Q: The target is a (2Fe-2S)-binding protein from Planctomycetota, possibly a single domain of it.

Target sequence: MTTLVEVRFLPVDRRAWLTPGSTLLEAGAAAGVEIVTGCTRGMCGTDPVRVREGHEGLRGPAEHERGTLDRMGLGPEWRLACSARVERGPVVVEVGAF

Starting nanobody, numbered sequentially along its chain: DVQLVESGGGLVQPGGSLRLSCAASGRISSNNYIGWFRQAPGKAREFVVAIYRGGVLYDAVSLEGRFTISRDNAKNTVYLQINSLRPEDTAVYYCASLRATPTPGGPVLVDDAYWGQGTLVTVSS

Here is the predicted structure of the unmutated complex.
Amino acid sequence: MTTLVEVRFLPVDRRAWLTPGSTLLEAGAAAGVEIVTGCTRGMCGTDPVRVREGHEGLRGPAEHERGTLDRMGLGPEWRLACSARVERGPVVVEVGAF
Amino acid sequence: DVQLVESGGGLVQPGGSLRLSCAASGRISSNNYIGWFRQAPGKAREFVVAIYRGGVLYDAVSLEGRFTISRDNAKNTVYLQINSLRPEDTAVYYCASLRATPTPGGPVLVDDAYWGQGTLVTVSS
Repeated sequence: MTTLVEVRFLPVDRRAWLTPGSTLLEAGAAAGVEIVTGCTRGMCGTDPVRVREGHEGLRGPAEHERGTLDRMGLGPEWRLACSARVERGPVVVEVGAF
Repeated sequence: DVQLVESGGGLVQPGGSLRLSCAASGRISSNNYIGWFRQAPGKAREFVVAIYRGGVLYDAVSLEGRFTISRDNAKNTVYLQINSLRPEDTAVYYCASLRATPTPGGPVLVDDAYWGQGTLVTVSS
């Protein structure tokens, strides 16, 4: 039996139940939630989401992720969706706040 | 189209047990799960447990094995056995059709837009 973790995406208010270790970006894609990335052909690694609840359930930001967020002027409640892996839930994130 | 009808709710004393049923009618896709959810008064609906036709199970960590799910494929019915009931288990219980999307991190379950009407479970002295 595998225990699933709940992620809730705001403001669209959609939910996904995922295996621990999945990224917020993967969960969003499965739930049909568009997470706008700042990564275009000339830019990389910028898909910020605002964590409203459950920060402690996310695998911590690696130094590269923290550095990218710092360059964007984003505080500790922010994570990059492509790097933020969910280990415990529930986690509530706000998409499109940036 | 799929219809889901829950039954078996009622009033129980703490420590008691209930068996809920979710009868499905219509065509259910081969990649679907049936999941149980509950919504306590004034709270958001929360995931309880899900079962696949082939027997793969998922649950919420907070339930600690008090909930047992089973499926009778011949009757197209899913059962939720709830044991050692507590007042905090009081809620409307819904069943829903879920689909799984594979990801590199594992499957992600999302609702498939088919929900039952709900059955009320009240745990009270």

All structures and binding outcomes here are computed, not measured.

What does Y58A do? This nanobody tyrosine in CDR2 rests against target T2 and L4.

A: The mutant is predicted to bind worse. Alanine only grazes target M1 through L4, so the loss of the ring's broad surface is a likely cause.

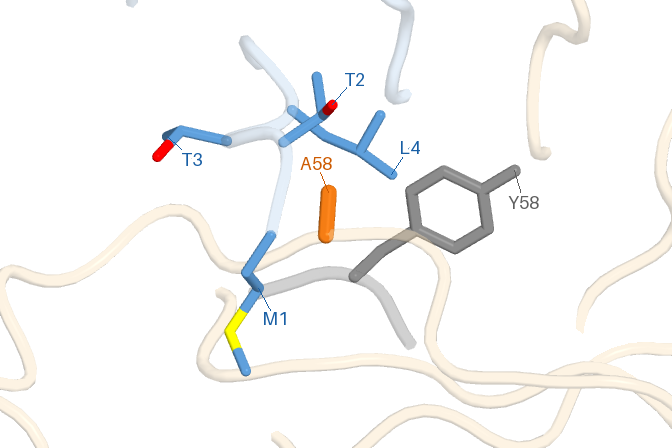
Y58A beside target M1 to L4, with the old side chain gray, the new one orange and target residues blue. In every panel, a dashed line is a polar contact in that particular model; the description keeps to bonds found in a majority of the models.

Q: What about P104N, at a CDR3 proline lying against target E26?

A: Computed binding is about unchanged. Asparagine hardly reaches E26, and nanobody G105 loses its backbone hydrogen bond to target S22, suggesting that neither contact is essential.

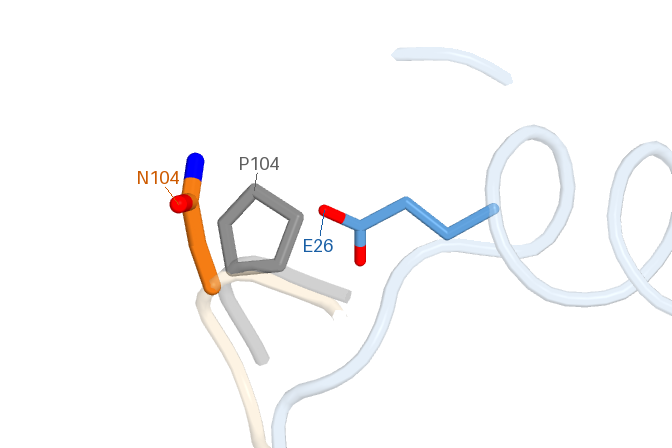
P104N beside target E26.

Q: And G105S, at the glycine whose backbone bonds to target S22?

A: It is predicted to bind better and becomes the baseline. Serine touches S22 and hydrogen-bonds to target R85, while nanobody P107 gains a backbone bond with target T19. A small side chain probably helps seat the loop.

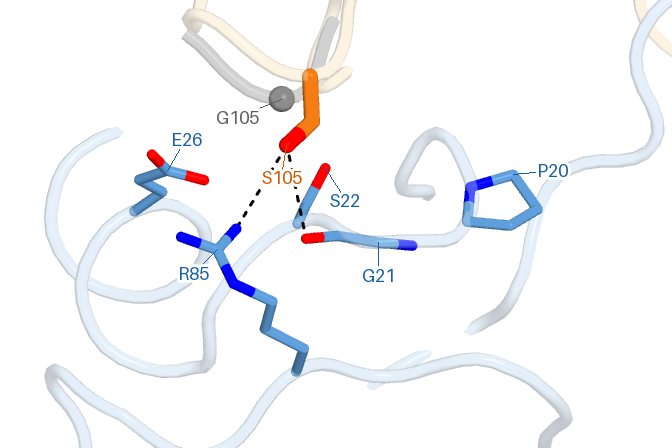
G105S among target P20, G21, S22, E26 and R85.

Q: What if S105I replaces that serine, with its contacts to target S22 and R85?

A: Predicted binding holds level, so serine stays. Isoleucine lies against target T19, G21 and S22, perhaps making up in surface contact for the lost hydrogen bond.

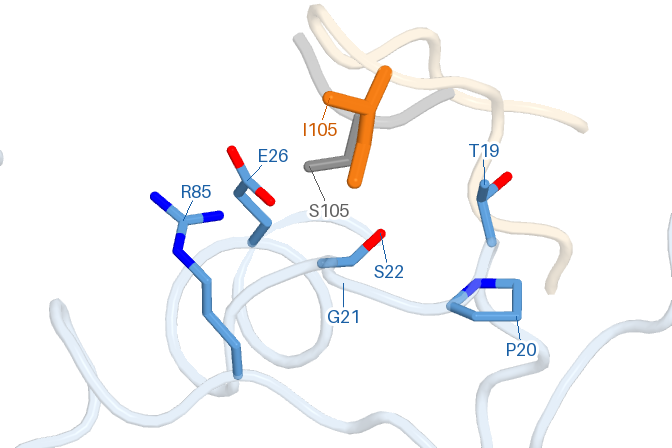
S105I near target T19 to S22, E26 and R85.

Q: How does Y58V+P102R+T103V+S105P fare? Nanobody Y58 touches target T2 and L4, P102 has no consistent partner, T103 touches E26, and S105 meets S22 and R85.

A: Computed binding goes down sharply. The model cannot place this mutant reliably, so there are no contacts to interpret, and no single mutation can be blamed.

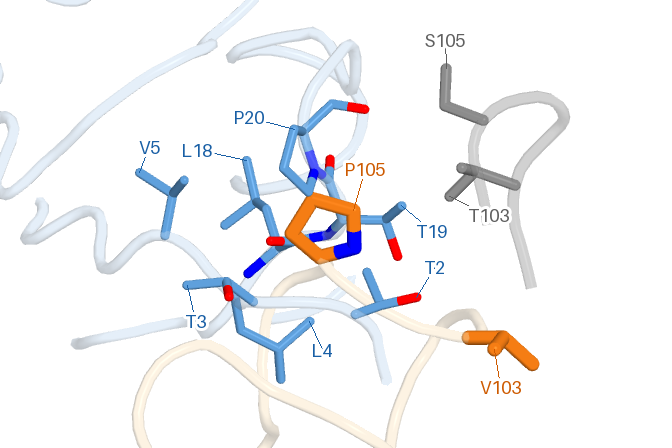
S105P and T103V overlaid on the earlier pose, with target T2 to V5 and L18 to P20.

Q: And L57V+D59Q+P107Q+V108Y? In CDR2, L57 and D59 touch target M1 and bond along T2 to L4. In CDR3, P107 bonds to target T19, and V108 touches L18 and A30.

A: It is much less likely to bind, by the model. The mutated positions keep their partners, but nanobody T101, S105 and V110 lose surface contact with target A30, S22 and A16, respectively. Tyrosine's bulk might displace CDR3, though its effect is not isolated.

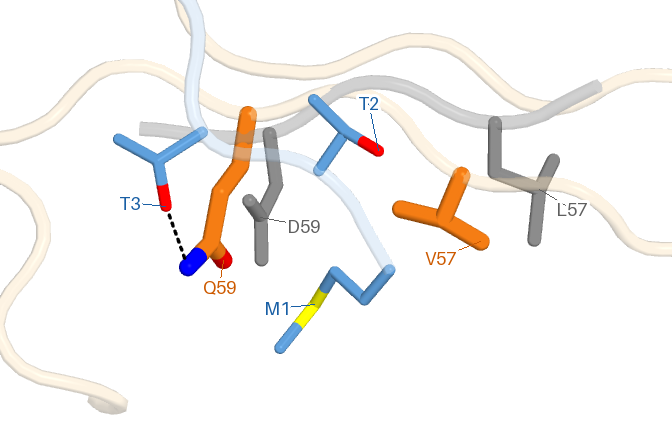
D59Q and L57V beside target M1, T2 and T3.

Q: What does T103N do alone, where the nanobody's threonine touches target E26?

A: It is predicted to bind worse. Asparagine still touches E26, so the contacts don't explain the drop. Threonine's branched shape may suit the loop better.

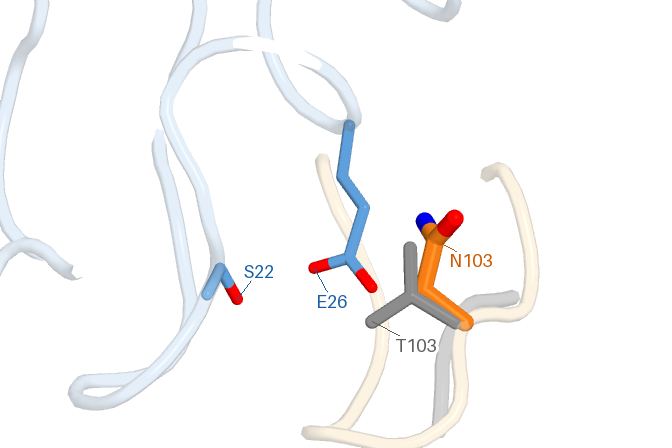
T103N near target S22 and E26.

Q: What about L57R? This leucine touches target M1 and pairs backbones with T2.

A: Computed binding goes up, and the mutant becomes the baseline. Arginine keeps the same contacts and adds none, leaving the gain unexplained.

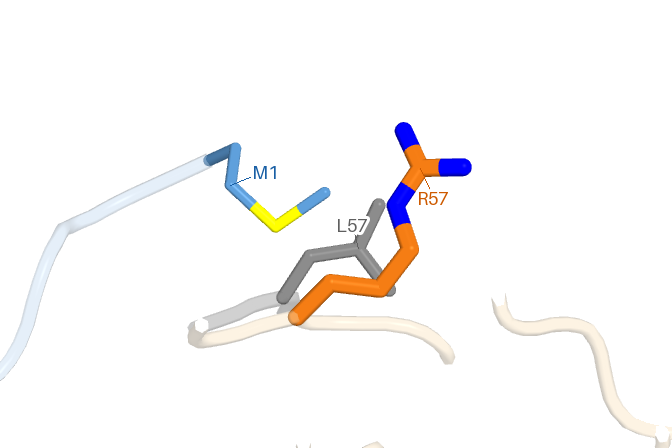
L57R beside target M1.

Q: And T103K? In this baseline the threonine touches target E26 and hydrogen-bonds to S22.

A: It is predicted to bind much worse. Lysine touches E26 but forms no salt bridge. The S22 bond goes, as do nanobody P107's bonds to target T19, although S105 gains one there. The long side chain probably unsettles the loop.

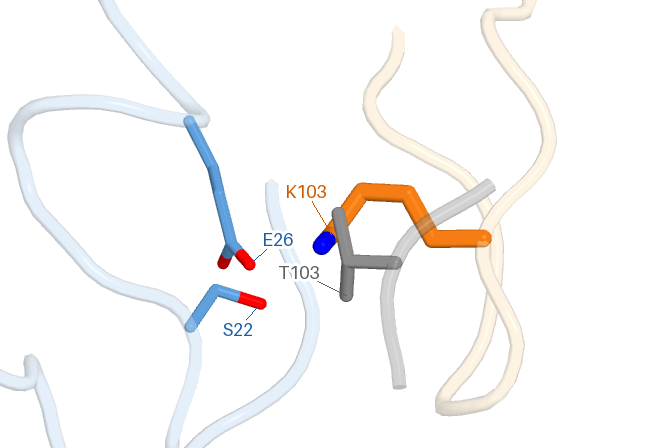
T103K near target S22 and E26.

Q: What happens with P107N, where the nanobody's backbone bonds to target T19?

A: Computed binding barely moves, and the baseline stands. Asparagine keeps those bonds, as one might expect when they need no particular side chain, and nanobody V108 adds contact with target A27.

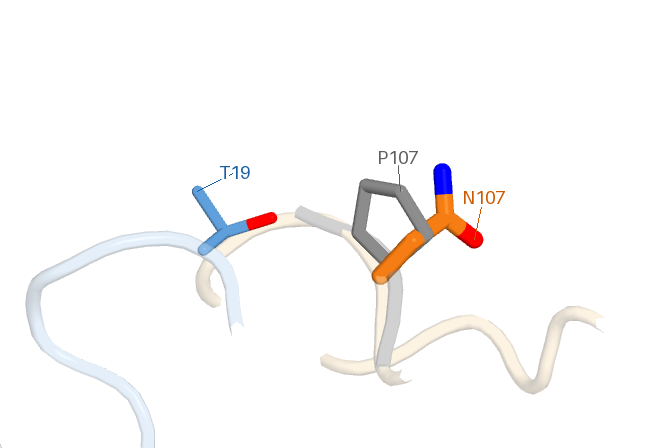
P107N beside target T19.

Q: How about Y58N, replacing the ring against target T2 and L4?

A: The mutant is far less likely to bind, by the model. Asparagine finds no lasting partner. Nanobody R57 and D59 also lose contact with target M1, and framework R45 loses its bond to target R15. A short polar group seems a poor match for L4's hydrophobic surface.

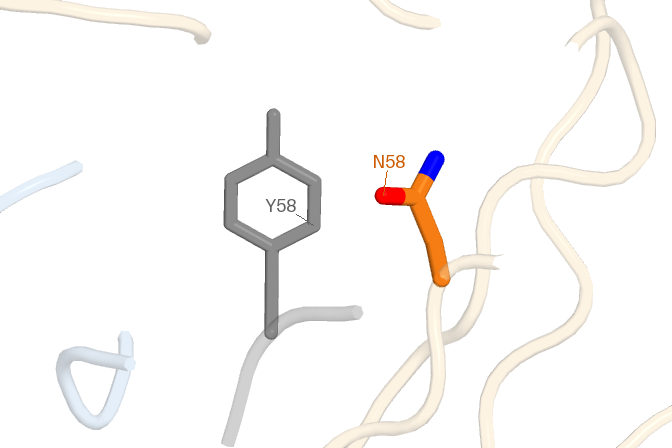
Y58N with the old binder overlaid on the new pose, and no target residue near enough to draw.

Q: What of S29P+V56R+T103V+P107V? S29 in CDR1 and V56 in CDR2 have no regular target partners. T103 meets target S22 and E26, and P107 bonds to T19.

A: It is predicted to bind better, and all four mutations enter the baseline. P29 and R56 still lack partners, V103 keeps the E26 contact, and V107 keeps the T19 bonds. Nanobody Y58 now touches T19, and the backbones of S105 and G106 bond to it. That network may explain the gain, but no one mutation can be credited.

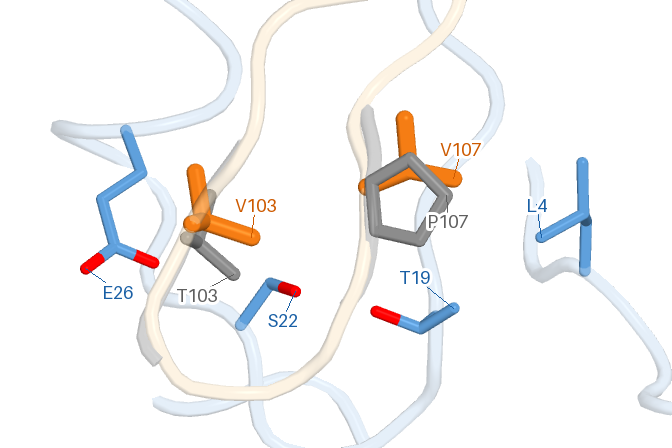
P107V and T103V with target L4, T19, S22 and E26.

Q: And V110T? This CDR3 valine sits against target A16, A30 and A31.

A: Predicted binding is about the same, and valine stays. The similarly shaped threonine reaches all three alanines, which seems enough even though nanobody R99 and G106 lose bonds to target A30 and T19, respectively.

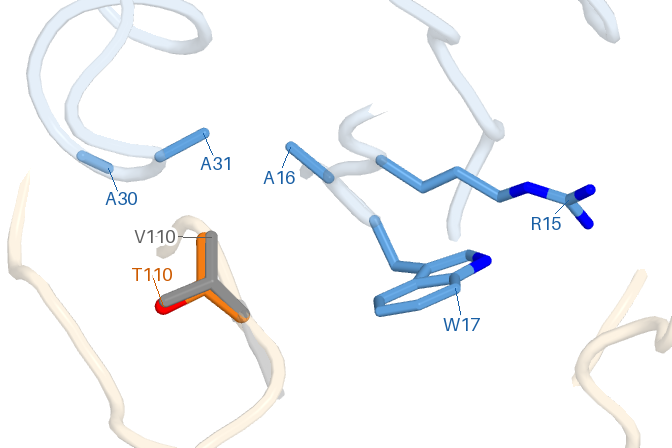
V110T among target R15, A16, W17, A30 and A31.

Q: What does R57A do, with the arginine touching target M1?

A: Computed binding shows no real change, so arginine stays. Alanine also touches M1, suggesting that this baseline does not need the positive charge.

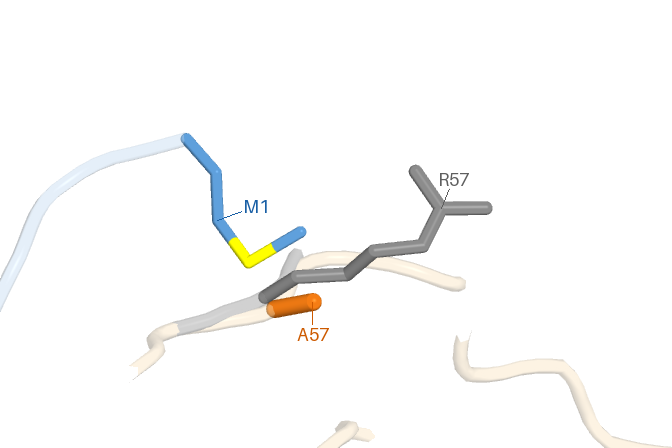
R57A beside target M1.

Q: What about Y58E, now that the tyrosine touches target T2, L4 and T19?

A: Computed binding goes down. Glutamate reaches T2 and L4 but misses T19, and the backbone bonds from nanobody S105 and G106 to T19 disappear. A charge beside hydrophobic L4 is probably unfavorable.

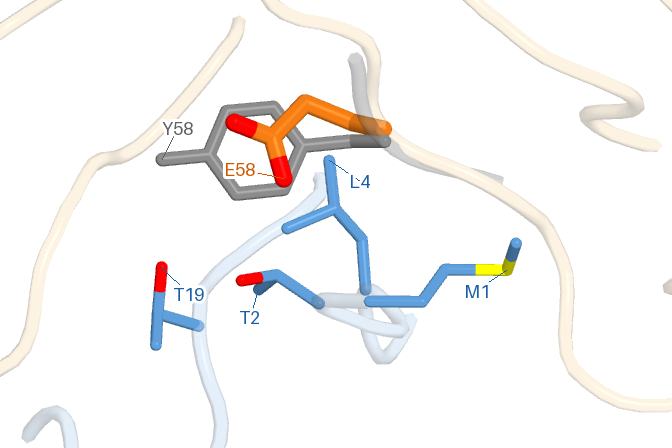
Y58E near target M1, T2, L4 and T19.

Q: And Y58A on this baseline, removing the same ring from target T2, L4 and T19?

A: It is predicted to bind about equally well, and tyrosine is kept. Alanine touches only L4, and the same two T19 bonds go, but nanobody R57 regains a backbone bond with target T2. Since this mutation lowered predicted binding in the starting design, the accumulated changes apparently make the ring less necessary.

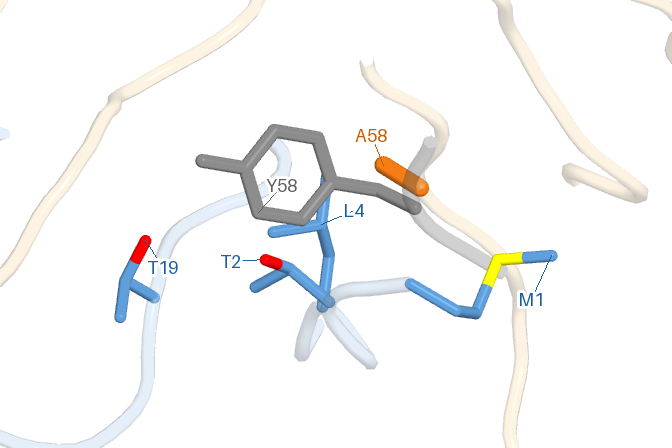
Y58A near target M1, T2, L4 and T19.

Q: How does V110L fare, at the valine against target A16, A30 and A31?

A: It is less likely to bind, by the model. Leucine loses A30, nanobody R99 loses its bond to that residue, and V108 leaves target L18. Despite some new contacts at nanobody P104 and S105, the longer side chain seems to fit the alanines poorly.

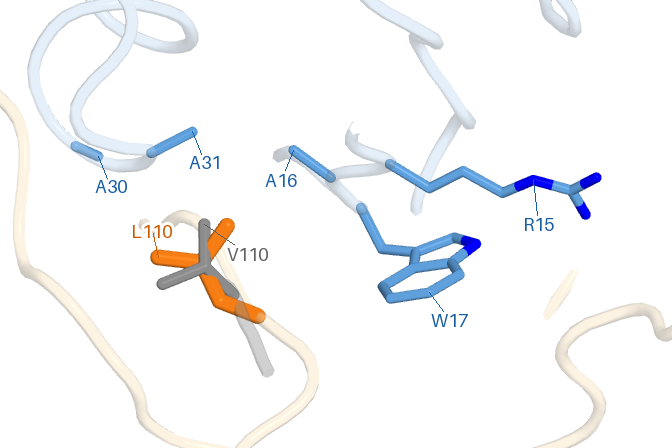
V110L among target R15, A16, W17, A30 and A31.

Q: And Y58V+S105P+V108I+V110T? Nanobody Y58 touches target T2, L4 and T19, and S105 bonds to T19 and S22. V108 touches L18, A27 and A30, and V110 touches A16, A30 and A31.

A: Computed binding falls steeply. The nanobody shifts: V58 keeps only L4, P105 bonds only to T19, I108 moves to A16, and T110 has no stable partner. Losing the hydrophobic patch is a plausible cause. V110T was tolerated alone, pointing to the other mutations or the combination.

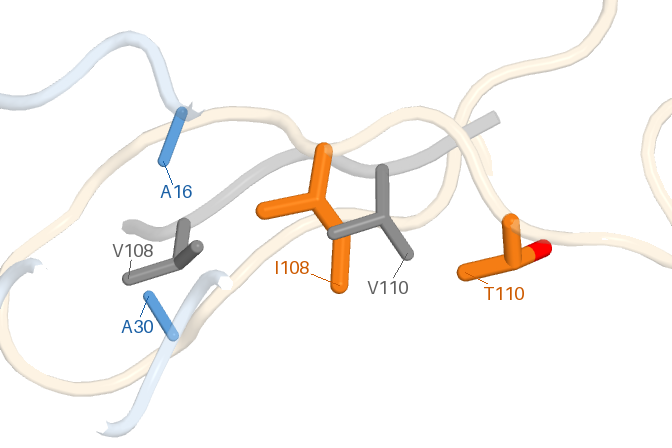
V108I and V110T near target A16 and A30, with the old binder overlaid on the new pose.

Q: Which design is best overall?

A: The one carrying S29P+V56R+L57R+T103V+G105S+P107V. It is predicted to bind much better than the start, with a confidently modelled interface.

Final sequence: DVQLVESGGGLVQPGGSLRLSCAASGRIPSNNYIGWFRQAPGKAREFVVAIYRGGRRYDAVSLEGRFTISRDNAKNTVYLQINSLRPEDTAVYYCASLRATPVPSGVVLVDDAYWGQGTLVTVSS

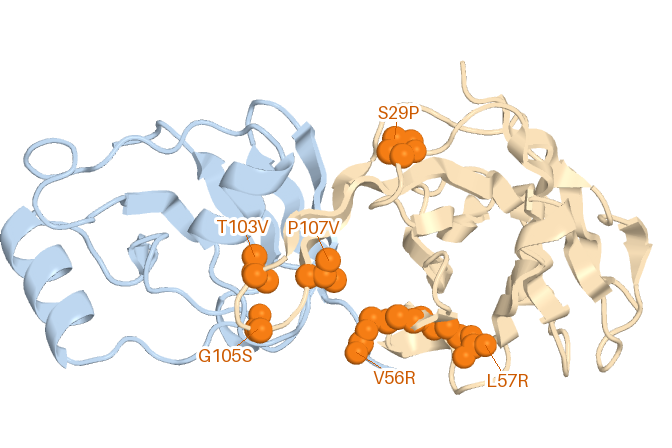
The final complex, with the target pale blue, the nanobody pale orange and the mutated side chains as orange spheres.

Q: What does this target want from a binder?

A: The predictions favor backbone pairing, from nanobody D59 to target T2 and L4, L109 to W17, and V107 to T19. Framework F37 and F47 cover target W17, though neither was varied.

In CDR3, they favor compact, branched side chains: valine at 108, valine or threonine at 110 against the target's alanines, and threonine or valine at 103 beside E26. Position 105 does better with serine or isoleucine than glycine. In CDR2, tyrosine is the safest choice at 58, with alanine tolerated only in the improved design. Positions 57, 104 and 107 allow some variety.

The predictions argue against asparagine or glutamate at 58, leucine at 110, and asparagine or lysine at 103, even with an acidic target residue next to it.